The site on this Rhodospirillaceae thioesterase posed a mixed chemical problem: an exposed strand edge offering backbone hydrogen bonds, next to aromatic side chains and charges of both signs. A binder had to pair with that strand while suiting the greasy and polar surface around it.

Target sequence: MPKQSIDRREAYPFFLPIQMRWGDLDPFHHVNNVTYYRYFELIVVTFLAERAGLDLLDSPLRTFAAETRCLFTKALDFGRSGPAGSFLDGGFCVDHLGRTSVTYGLALFAPDDNEAAAQGHWTHVFVDRDTARPVPIPEAVRAVFAETRRR

Starting binder sequence: SFADVFVWFDKDGELKVKAKDAIEYKNEHGITVFEFKDGSKIFVKTWKNKDGYWELHLATDEEALLDN

Modelled complex:
Amino acid sequence: MPKQSIDRREAYPFFLPIQMRWGDLDPFHHVNNVTYYRYFELIVVTFLAERAGLDLLDSPLRTFAAETRCLFTKALDFGRSGPAGSFLDGGFCVDHLGRTSVTYGLALFAPDDNEAAAQGHWTHVFVDRDTARPVPIPEAVRAVFAETRRR
Amino acid sequence: SFADVFVWFDKDGELKVKAKDAIEYKNEHGITVFEFKDGSKIFVKTWKNKDGYWELHLATDEEALLDN
Repeated sequence: MPKQSIDRREAYPFFLPIQMRWGDLDPFHHVNNVTYYRYFELIVVTFLAERAGLDLLDSPLRTFAAETRCLFTKALDFGRSGPAGSFLDGGFCVDHLGRTSVTYGLALFAPDDNEAAAQGHWTHVFVDRDTARPVPIPEAVRAVFAETRRR
Repeated sequence: SFADVFVWFDKDGELKVKAKDAIEYKNEHGITVFEFKDGSKIFVKTWKNKDGYWELHLATDEEALLDN
């Protein structure tokens, strides 16, 4: 069984700064009680809208999240600059590109840390909004995915 | 959705998982299920891997977790 490696920033071609909010932290502990998956979802939705030109709220296409598998290596600590000033770097890449499906690589990096605190894979299937049947990824979107592969 | 799943480390360093507005139970295969009001389900496994890191597997289809 291969050794589990912790992702480094250099593996990711796209980053989204994510502002941590005070509700994401327990003031007395390192406990993050807001879901990492909300951060992962924000990265994906933002990438699709800004880089692939696909606004899922206003599109004849939908994505269906079938499966995710994640590794958690350390708690995310709130920075010393206070809740409003703390940012994470959300990494995005494409690990697998099929006809109707895509698997993203996703990671969260604390400031000044080159190793991921959380990393995972997230599989989307593109479906018709009305029928829910799988459809081919539009060619323009596919081209953007192909340019955004893991390094 | 997976975005309704909260993940954190407790004071003992154990990974904890909950889902917003869902009931939690184990099914006949011992797999943890979050069932939402709309009838949708998320199947969950957590484990500590051989390197000491926590892993979490979420799926909408139970079969994806039966091989874990």

All structures and binding effects described here were inferred by computation, and none was observed experimentally.

In the starting model, the binder's sixth strand and the following loop ran along the target's strand, with backbone hydrogen bonds from binder Trp54, Leu56, Leu58 and Thr60 to target Phe72, Cys70, Thr68 and Ala66, respectively. Binder Val7, Phe9 and Leu15 gathered around target Phe72.

## Mutant 1: positions 4, 50 and 58

Asp4 to Leu, Lys50 to Glu and Leu58 to Pro together scored far below the starting design, and the complex could not be modelled reliably. Binder Asp4 had formed a salt bridge with target Arg38, which leucine cannot make, while Lys50 had no steady contact. Proline lacks an amide hydrogen and fits strands poorly, so it may have disrupted the pairing with target Thr68.

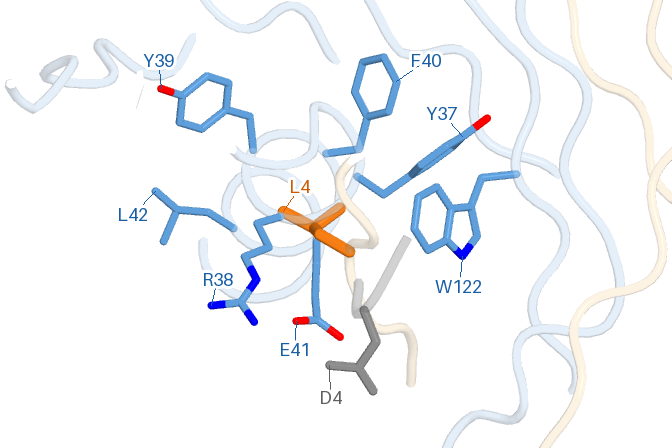
Asp4 to Leu laid onto the earlier pose near target Arg38 and Glu41, with the old side chain gray, the new one orange and target residues blue. Dashes in these pictures mark polar contacts in a single prediction; the description keeps to bonds found in a majority of the models.

## Mutant 2: position 58

Leu58 to Glu was predicted to bind better and became the best design so far. Leucine had rested against target Tyr37; glutamate hydrogen-bonded to it and kept the backbone bond to Thr68. Tyrosine offers both a ring and a hydroxyl, so a polar partner plausibly suited it, although several contacts elsewhere also rearranged.

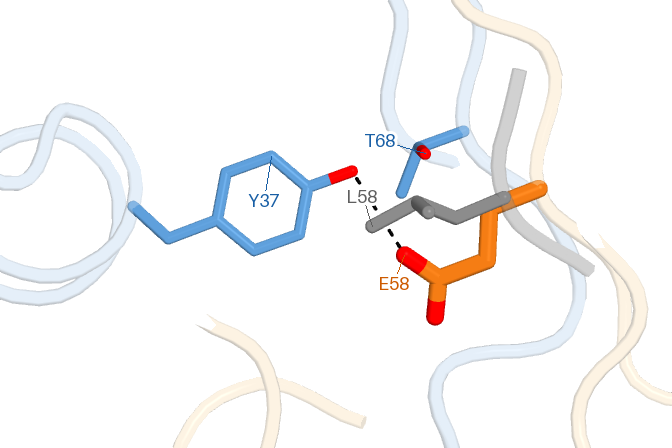
Leu58 to Glu, with target Tyr37 and Thr68.

## Mutant 3: positions 2, 6 and 58

Phe2 to Met, Phe6 to Glu and Glu58 back to Leu ranked higher still, and this set was carried forward. In the binder's opening loop, Phe2 had touched target Glu41, Ala65, Trp122 and His124, whereas the flexible methionine lay along Ala65, Glu67 and Thr68. On the first strand, Glu6 kept the contact with target Thr35, gave up Pro27 and turned a packing contact with Arg38 into a salt bridge.

Leu58 again leaned on target Tyr37. Since glutamate had outscored it in isolation, the other mutations may have outweighed a cost there.

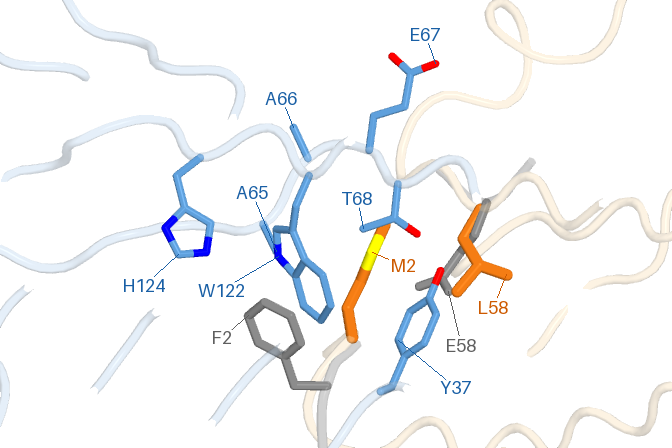
Phe2 to Met and Glu58 to Leu, with target Tyr37, Ala65, Glu67, Thr68 and Trp122.

## Mutant 4: positions 46, 53 and 56

Thr46 to Val, Tyr53 to Arg and Leu56 to Ala brought another predicted gain, giving a new best design so far. Binder position 46 had no steady target contact either way. Arg53 touched target Ile6, Leu71 and Thr73 as tyrosine had, presumably using the hydrocarbon part of its side chain.

Ala56 kept the backbone bond to target Cys70 but no longer reached Tyr37 or Phe72. Meanwhile, binder Phe9 regained target Lys74 and Ala75, and binder Trp47 met Arg69. A smaller residue may have let the surfaces settle together, but no mutation was tested alone. Binder Glu6 now only grazed Arg38.

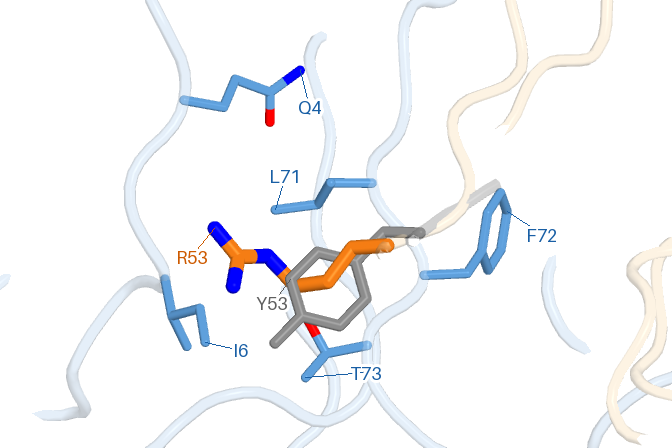
Tyr53 to Arg, with target Ile6, Leu71 and Thr73.

## Mutant 5: positions 8, 54 and 57

Trp8 to Tyr, Trp54 to Pro and His57 to Tyr produced a large predicted loss, with no trustworthy placement of the binder. Trp8 had only brushed target Val34, but Trp54 had paired with the backbone of Phe72, and His57 had hydrogen-bonded to Glu67 and touched Arg69. Proline in the pairing strand was again a likely culprit, though replacing the histidine could also have mattered.

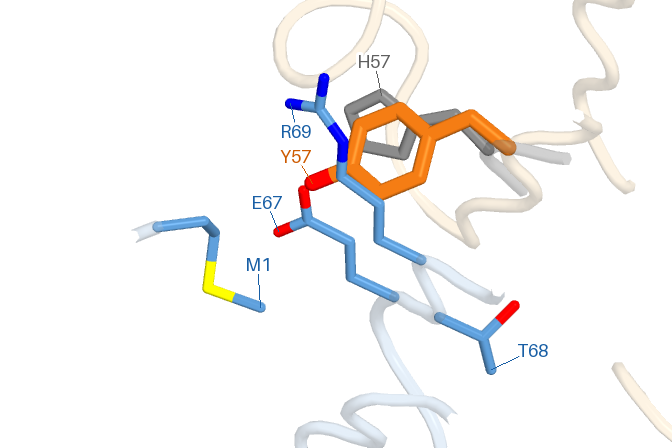
His57 to Tyr laid onto the earlier pose, with target Glu67, Thr68 and Arg69.

## Mutant 6: position 55

Glu55 to Ala scored below the best design so far. The glutamate, on the pairing strand, had lain against target Leu71; alanine hardly reached it, and binder Trp47 lost target Arg69. Side-chain length probably helped cover this face of the strand. Charge may have helped too, although the starting model's salt bridge from Glu55 to Arg69 was already absent before this mutation.

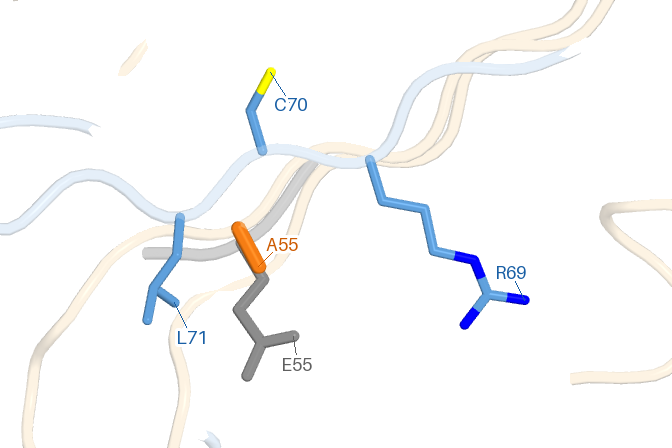
Glu55 to Ala, with target Arg69, Cys70 and Leu71.

## Mutant 7: positions 6, 8 and 15

With Glu6 to Ile, Trp8 to Asn and Leu15 to Tyr, the binder was predicted to bind far worse, and its position was uncertain. Glu6 and Trp8 had made only marginal contacts, while Leu15, on the second strand, had sat against target Phe72. Tyrosine might have crowded that ring, or losing the tryptophan might have weakened the binder's own fold.

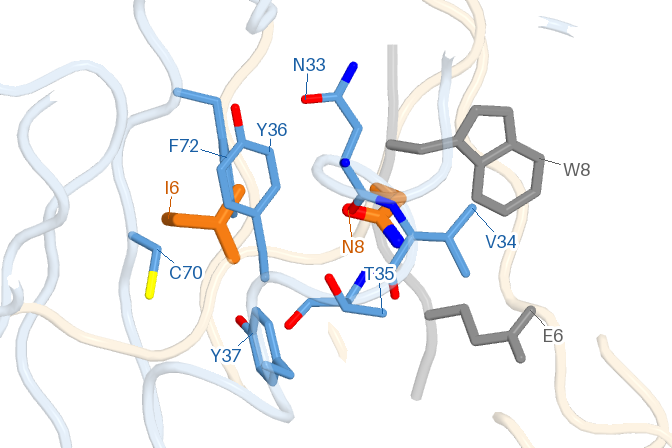
Trp8 to Asn and Glu6 to Ile laid onto the earlier pose, with target Val34, Thr35 and Tyr37.

## Mutant 8: positions 6, 10 and 64

Glu6 to Met, Asp10 to Gly and Ala64 to Ser ranked lower. Met6 exchanged a faint contact with target Arg38 for packing against Thr35. Binder position 10 stayed clear of the target, and position 64, in the helix, still just skimmed Glu67. The contacts did not explain the loss; removing negative charge near Arg38 or loosening the first strand with glycine might have contributed.

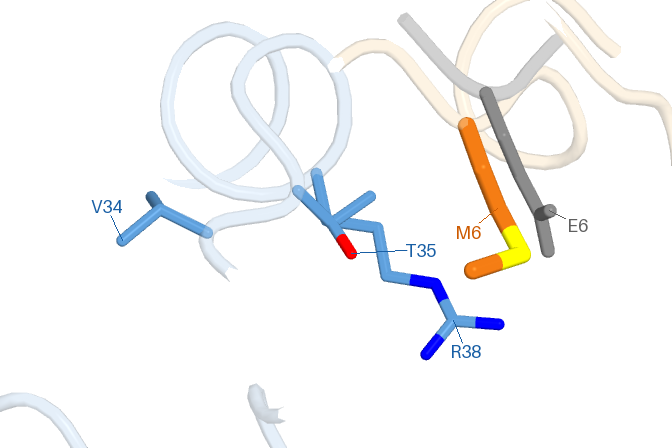
Glu6 to Met, with target Val34, Thr35 and Arg38.

## Mutant 9: positions 6, 15 and 59

Glu6 to Gln, Leu15 to Arg and Ala59 to Gly scored far below the best design so far. Gln6 grazed target Val34 instead of Arg38, Arg15 lost leucine's contact with Phe72, and Gly59 largely let go of Glu67. Binder Val7 also came away from target Tyr37 and Phe72, and Phe9 from Lys74. Putting a charge into the nonpolar cluster may have opened it up.

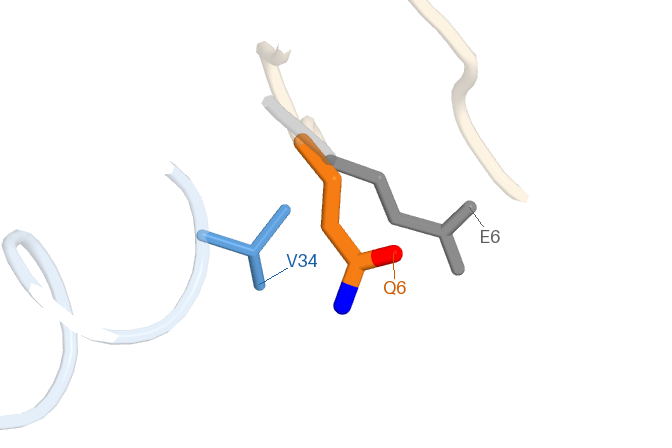
Glu6 to Gln near target Val34, with the old binder laid onto the new pose.

## Mutant 10: position 15

Leu15 to Met alone gave a predicted loss. Methionine still touched target Phe72, but binder Phe9 lost target Lys74. Hydrophobicity was apparently not enough: leucine's compact, branched shape may have supported the cluster better, which would also fit the tyrosine and arginine results.

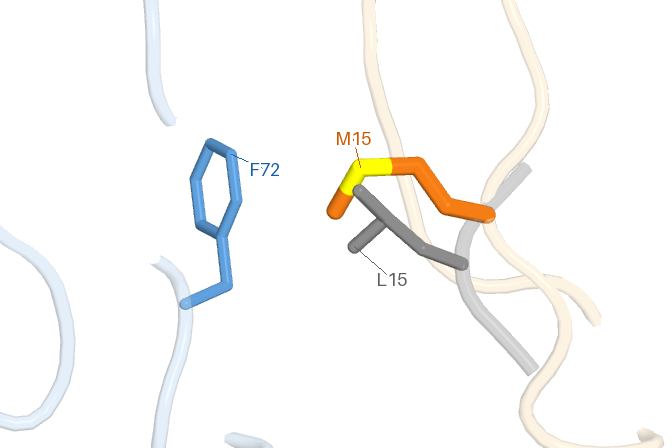
Leu15 to Met, with target Phe72.

## Mutant 11: positions 1, 56 and 60

Ser1 to Asn, Ala56 to Met and Thr60 to Ser ranked far lower. Binder position 1 remained off the target. Met56 reached target Tyr37 and Phe72, yet binder Trp47 lost Arg69, suggesting that extra bulk disturbed the fit. Ser60 kept the contact with target Phe64 and the backbone pairing with Ala66, but lacked threonine's additional hydrogen bond to that backbone. Either change could have been costly.

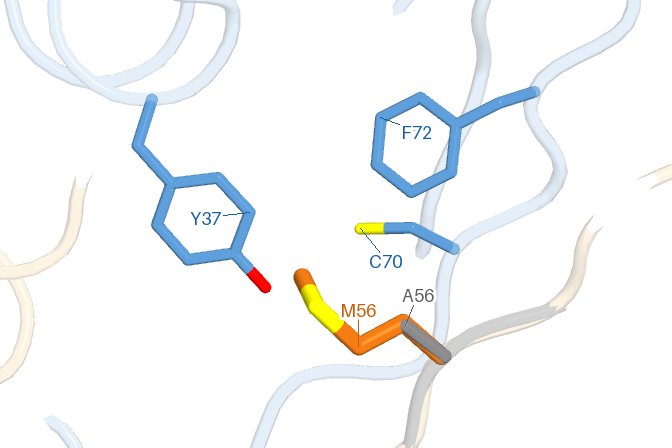
Ala56 to Met, with target Tyr37, Cys70 and Phe72.

## Mutant 12: positions 3, 53 and 55

Ala3 to His, Arg53 to Tyr and Glu55 to Ser were together predicted to bind far worse, and no dependable complex emerged. Binder Ala3 had been at the fringe, near target Glu41, while Arg53 and Glu55 had both covered Leu71. Shortening position 55 had already hurt in mutant 6, so serine plausibly shared that weakness.

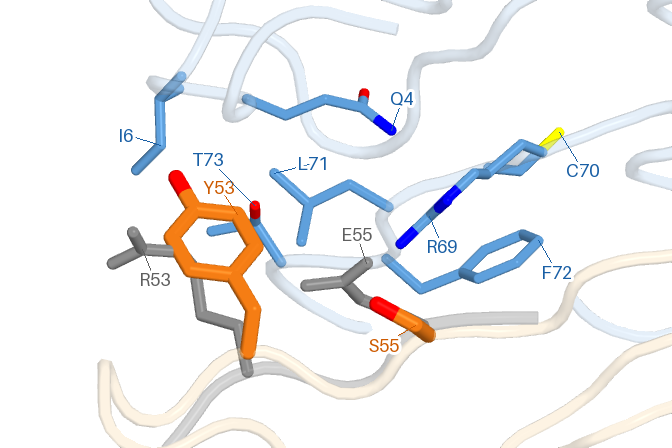
Arg53 to Tyr and Glu55 to Ser laid onto the earlier pose, with target Ile6, Arg69, Leu71 and Thr73.

## Mutant 13: positions 6, 53 and 64

A large predicted loss followed Glu6 to Phe, Arg53 to Tyr and Ala64 to Tyr. Phe6 settled on target Thr35, Tyr53 added Gln4 to arginine's partners, and Tyr64 reached Ala66 and Glu67, while binder His57 lost its packing against Glu67. The added aromatic contacts did not pay off, and the contacts alone hardly accounted for so large a drop.

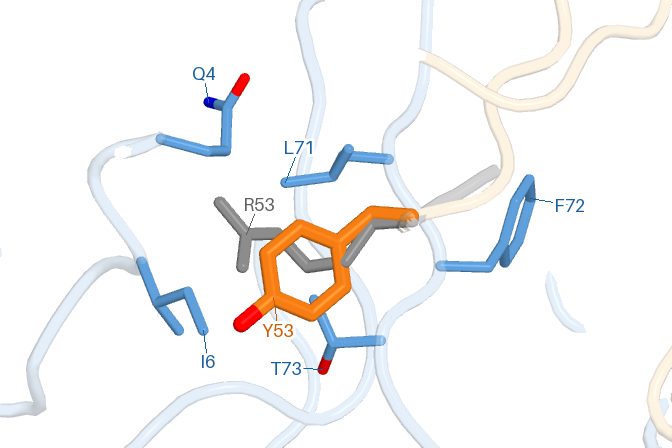
Arg53 to Tyr, with target Gln4, Ile6, Leu71 and Thr73.

## Mutant 14: positions 6, 53 and 56

Glu6 to Ala, Arg53 to Tyr and Ala56 to Met also scored far below the best design so far. Ala6 lightly touched target Thr35 instead of Arg38, and Tyr53 had the same partners as arginine. Met56 again reached target Tyr37 and Phe72, and binder Trp47 again lost Arg69; Thr60 also lost its additional bond to target Ala66. The repetition supported the idea that bulk at position 56 unsettled its neighbours, without proving it.

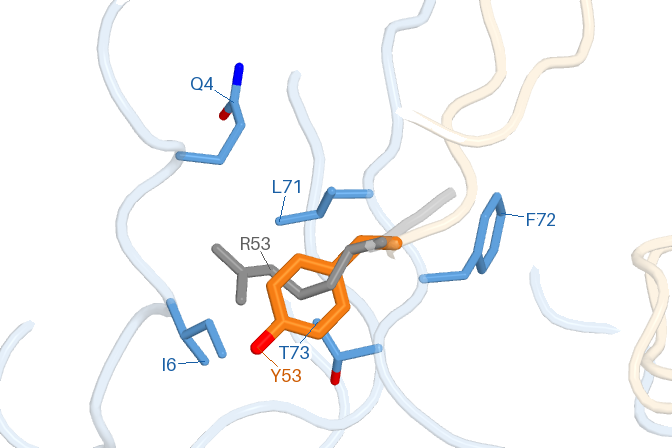
Arg53 to Tyr, with target Ile6, Leu71, Phe72 and Thr73.

## Mutant 15: positions 7, 8 and 58

Val7 to Gln, Trp8 to His and Leu58 to Thr ranked far lower. Valine had nestled against target Tyr37 and Phe72, whereas glutamine made only glancing contacts. His8 stayed marginal near Val34. Thr58 kept its backbone bond but lost Tyr37, and binder Phe9 slipped off Lys74 and Ala75. The target's aromatic patch had probably lost much of its nonpolar cover.

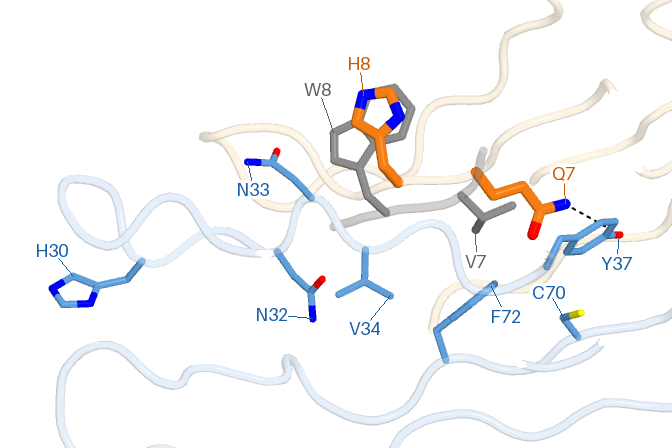
Val7 to Gln and Trp8 to His, with target Val34, Tyr37 and Phe72.

## Mutant 16: positions 7, 58 and 60

Val7 to Gln, Leu58 to Arg and Thr60 to Gln gave a large predicted loss. The binder shifted, and Gln7 only brushed target Val34 and Phe72. Arg58 retained Tyr37 and the backbone bond to Thr68, but Gln60 lost the hydrogen bonds to Ala66. Binder Met2 left target Glu67, and Phe9 again left Lys74 and Ala75. Weakening both the aromatic cluster and the end of the pairing could explain the movement.

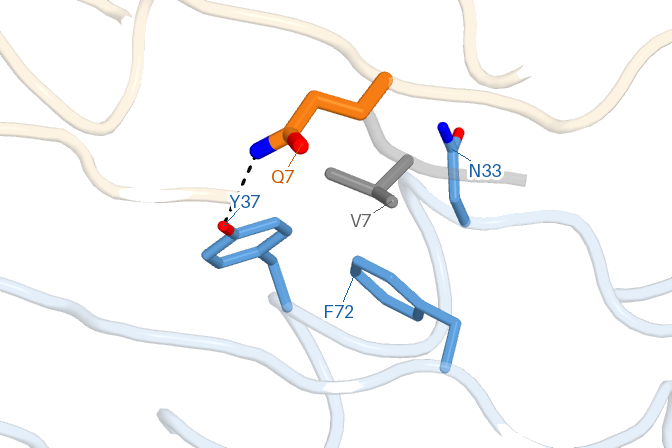
Val7 to Gln, with target Asn33, Tyr37 and Phe72.

## The overall best design

Mutant 4 was the overall best, ranking far higher than the start with a confidently modelled interface. It carried Phe2 to Met, Phe6 to Glu, Thr46 to Val, Tyr53 to Arg and Leu56 to Ala.

Final binder sequence: SMADVEVWFDKDGELKVKAKDAIEYKNEHGITVFEFKDGSKIFVKVWKNKDGRWEAHLATDEEALLDN

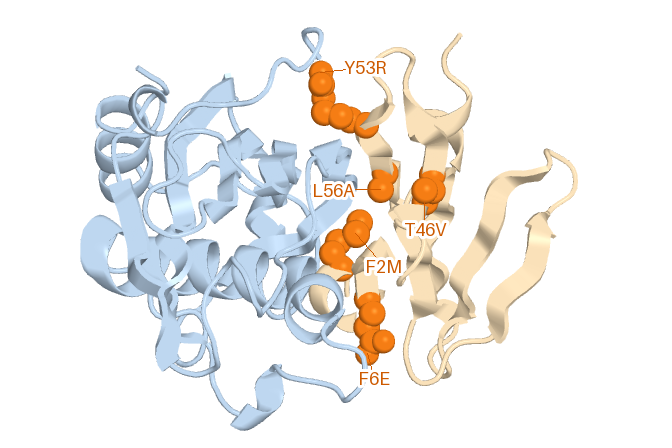
The whole final complex, with the target pale blue, the binder pale orange and side chains that differ from the start as orange spheres.

## What this target wants

The predictions favored unbroken backbone pairing from binder positions 54, 56, 58 and 60 to target Phe72, Cys70, Thr68 and Ala66. Around target Tyr37 and Phe72, they favored nonpolar Val7, Phe9 and Leu15, with a small Ala56. Position 58 did well with leucine or glutamate against Tyr37, and glutamate ranked higher in the only isolated comparison.

Long side chains at binder positions 53 and 55, arginine and glutamate, covered target Leu71. Binder Trp47 and His57 met target Arg69, His57 hydrogen-bonded to Glu67, Thr60 secured Ala66, and Met2 lay against the strand and Trp122. Glu6 was also favored, though it was never tested alone and its contact with Arg38 was faint.

Single mutations argued against shortening Glu55 or replacing Leu15 with methionine. Combined mutations argued, less directly, against proline in the pairing strand, polar residues at 7 or 15, tyrosine at 53, bulk at 56 and replacing Thr60.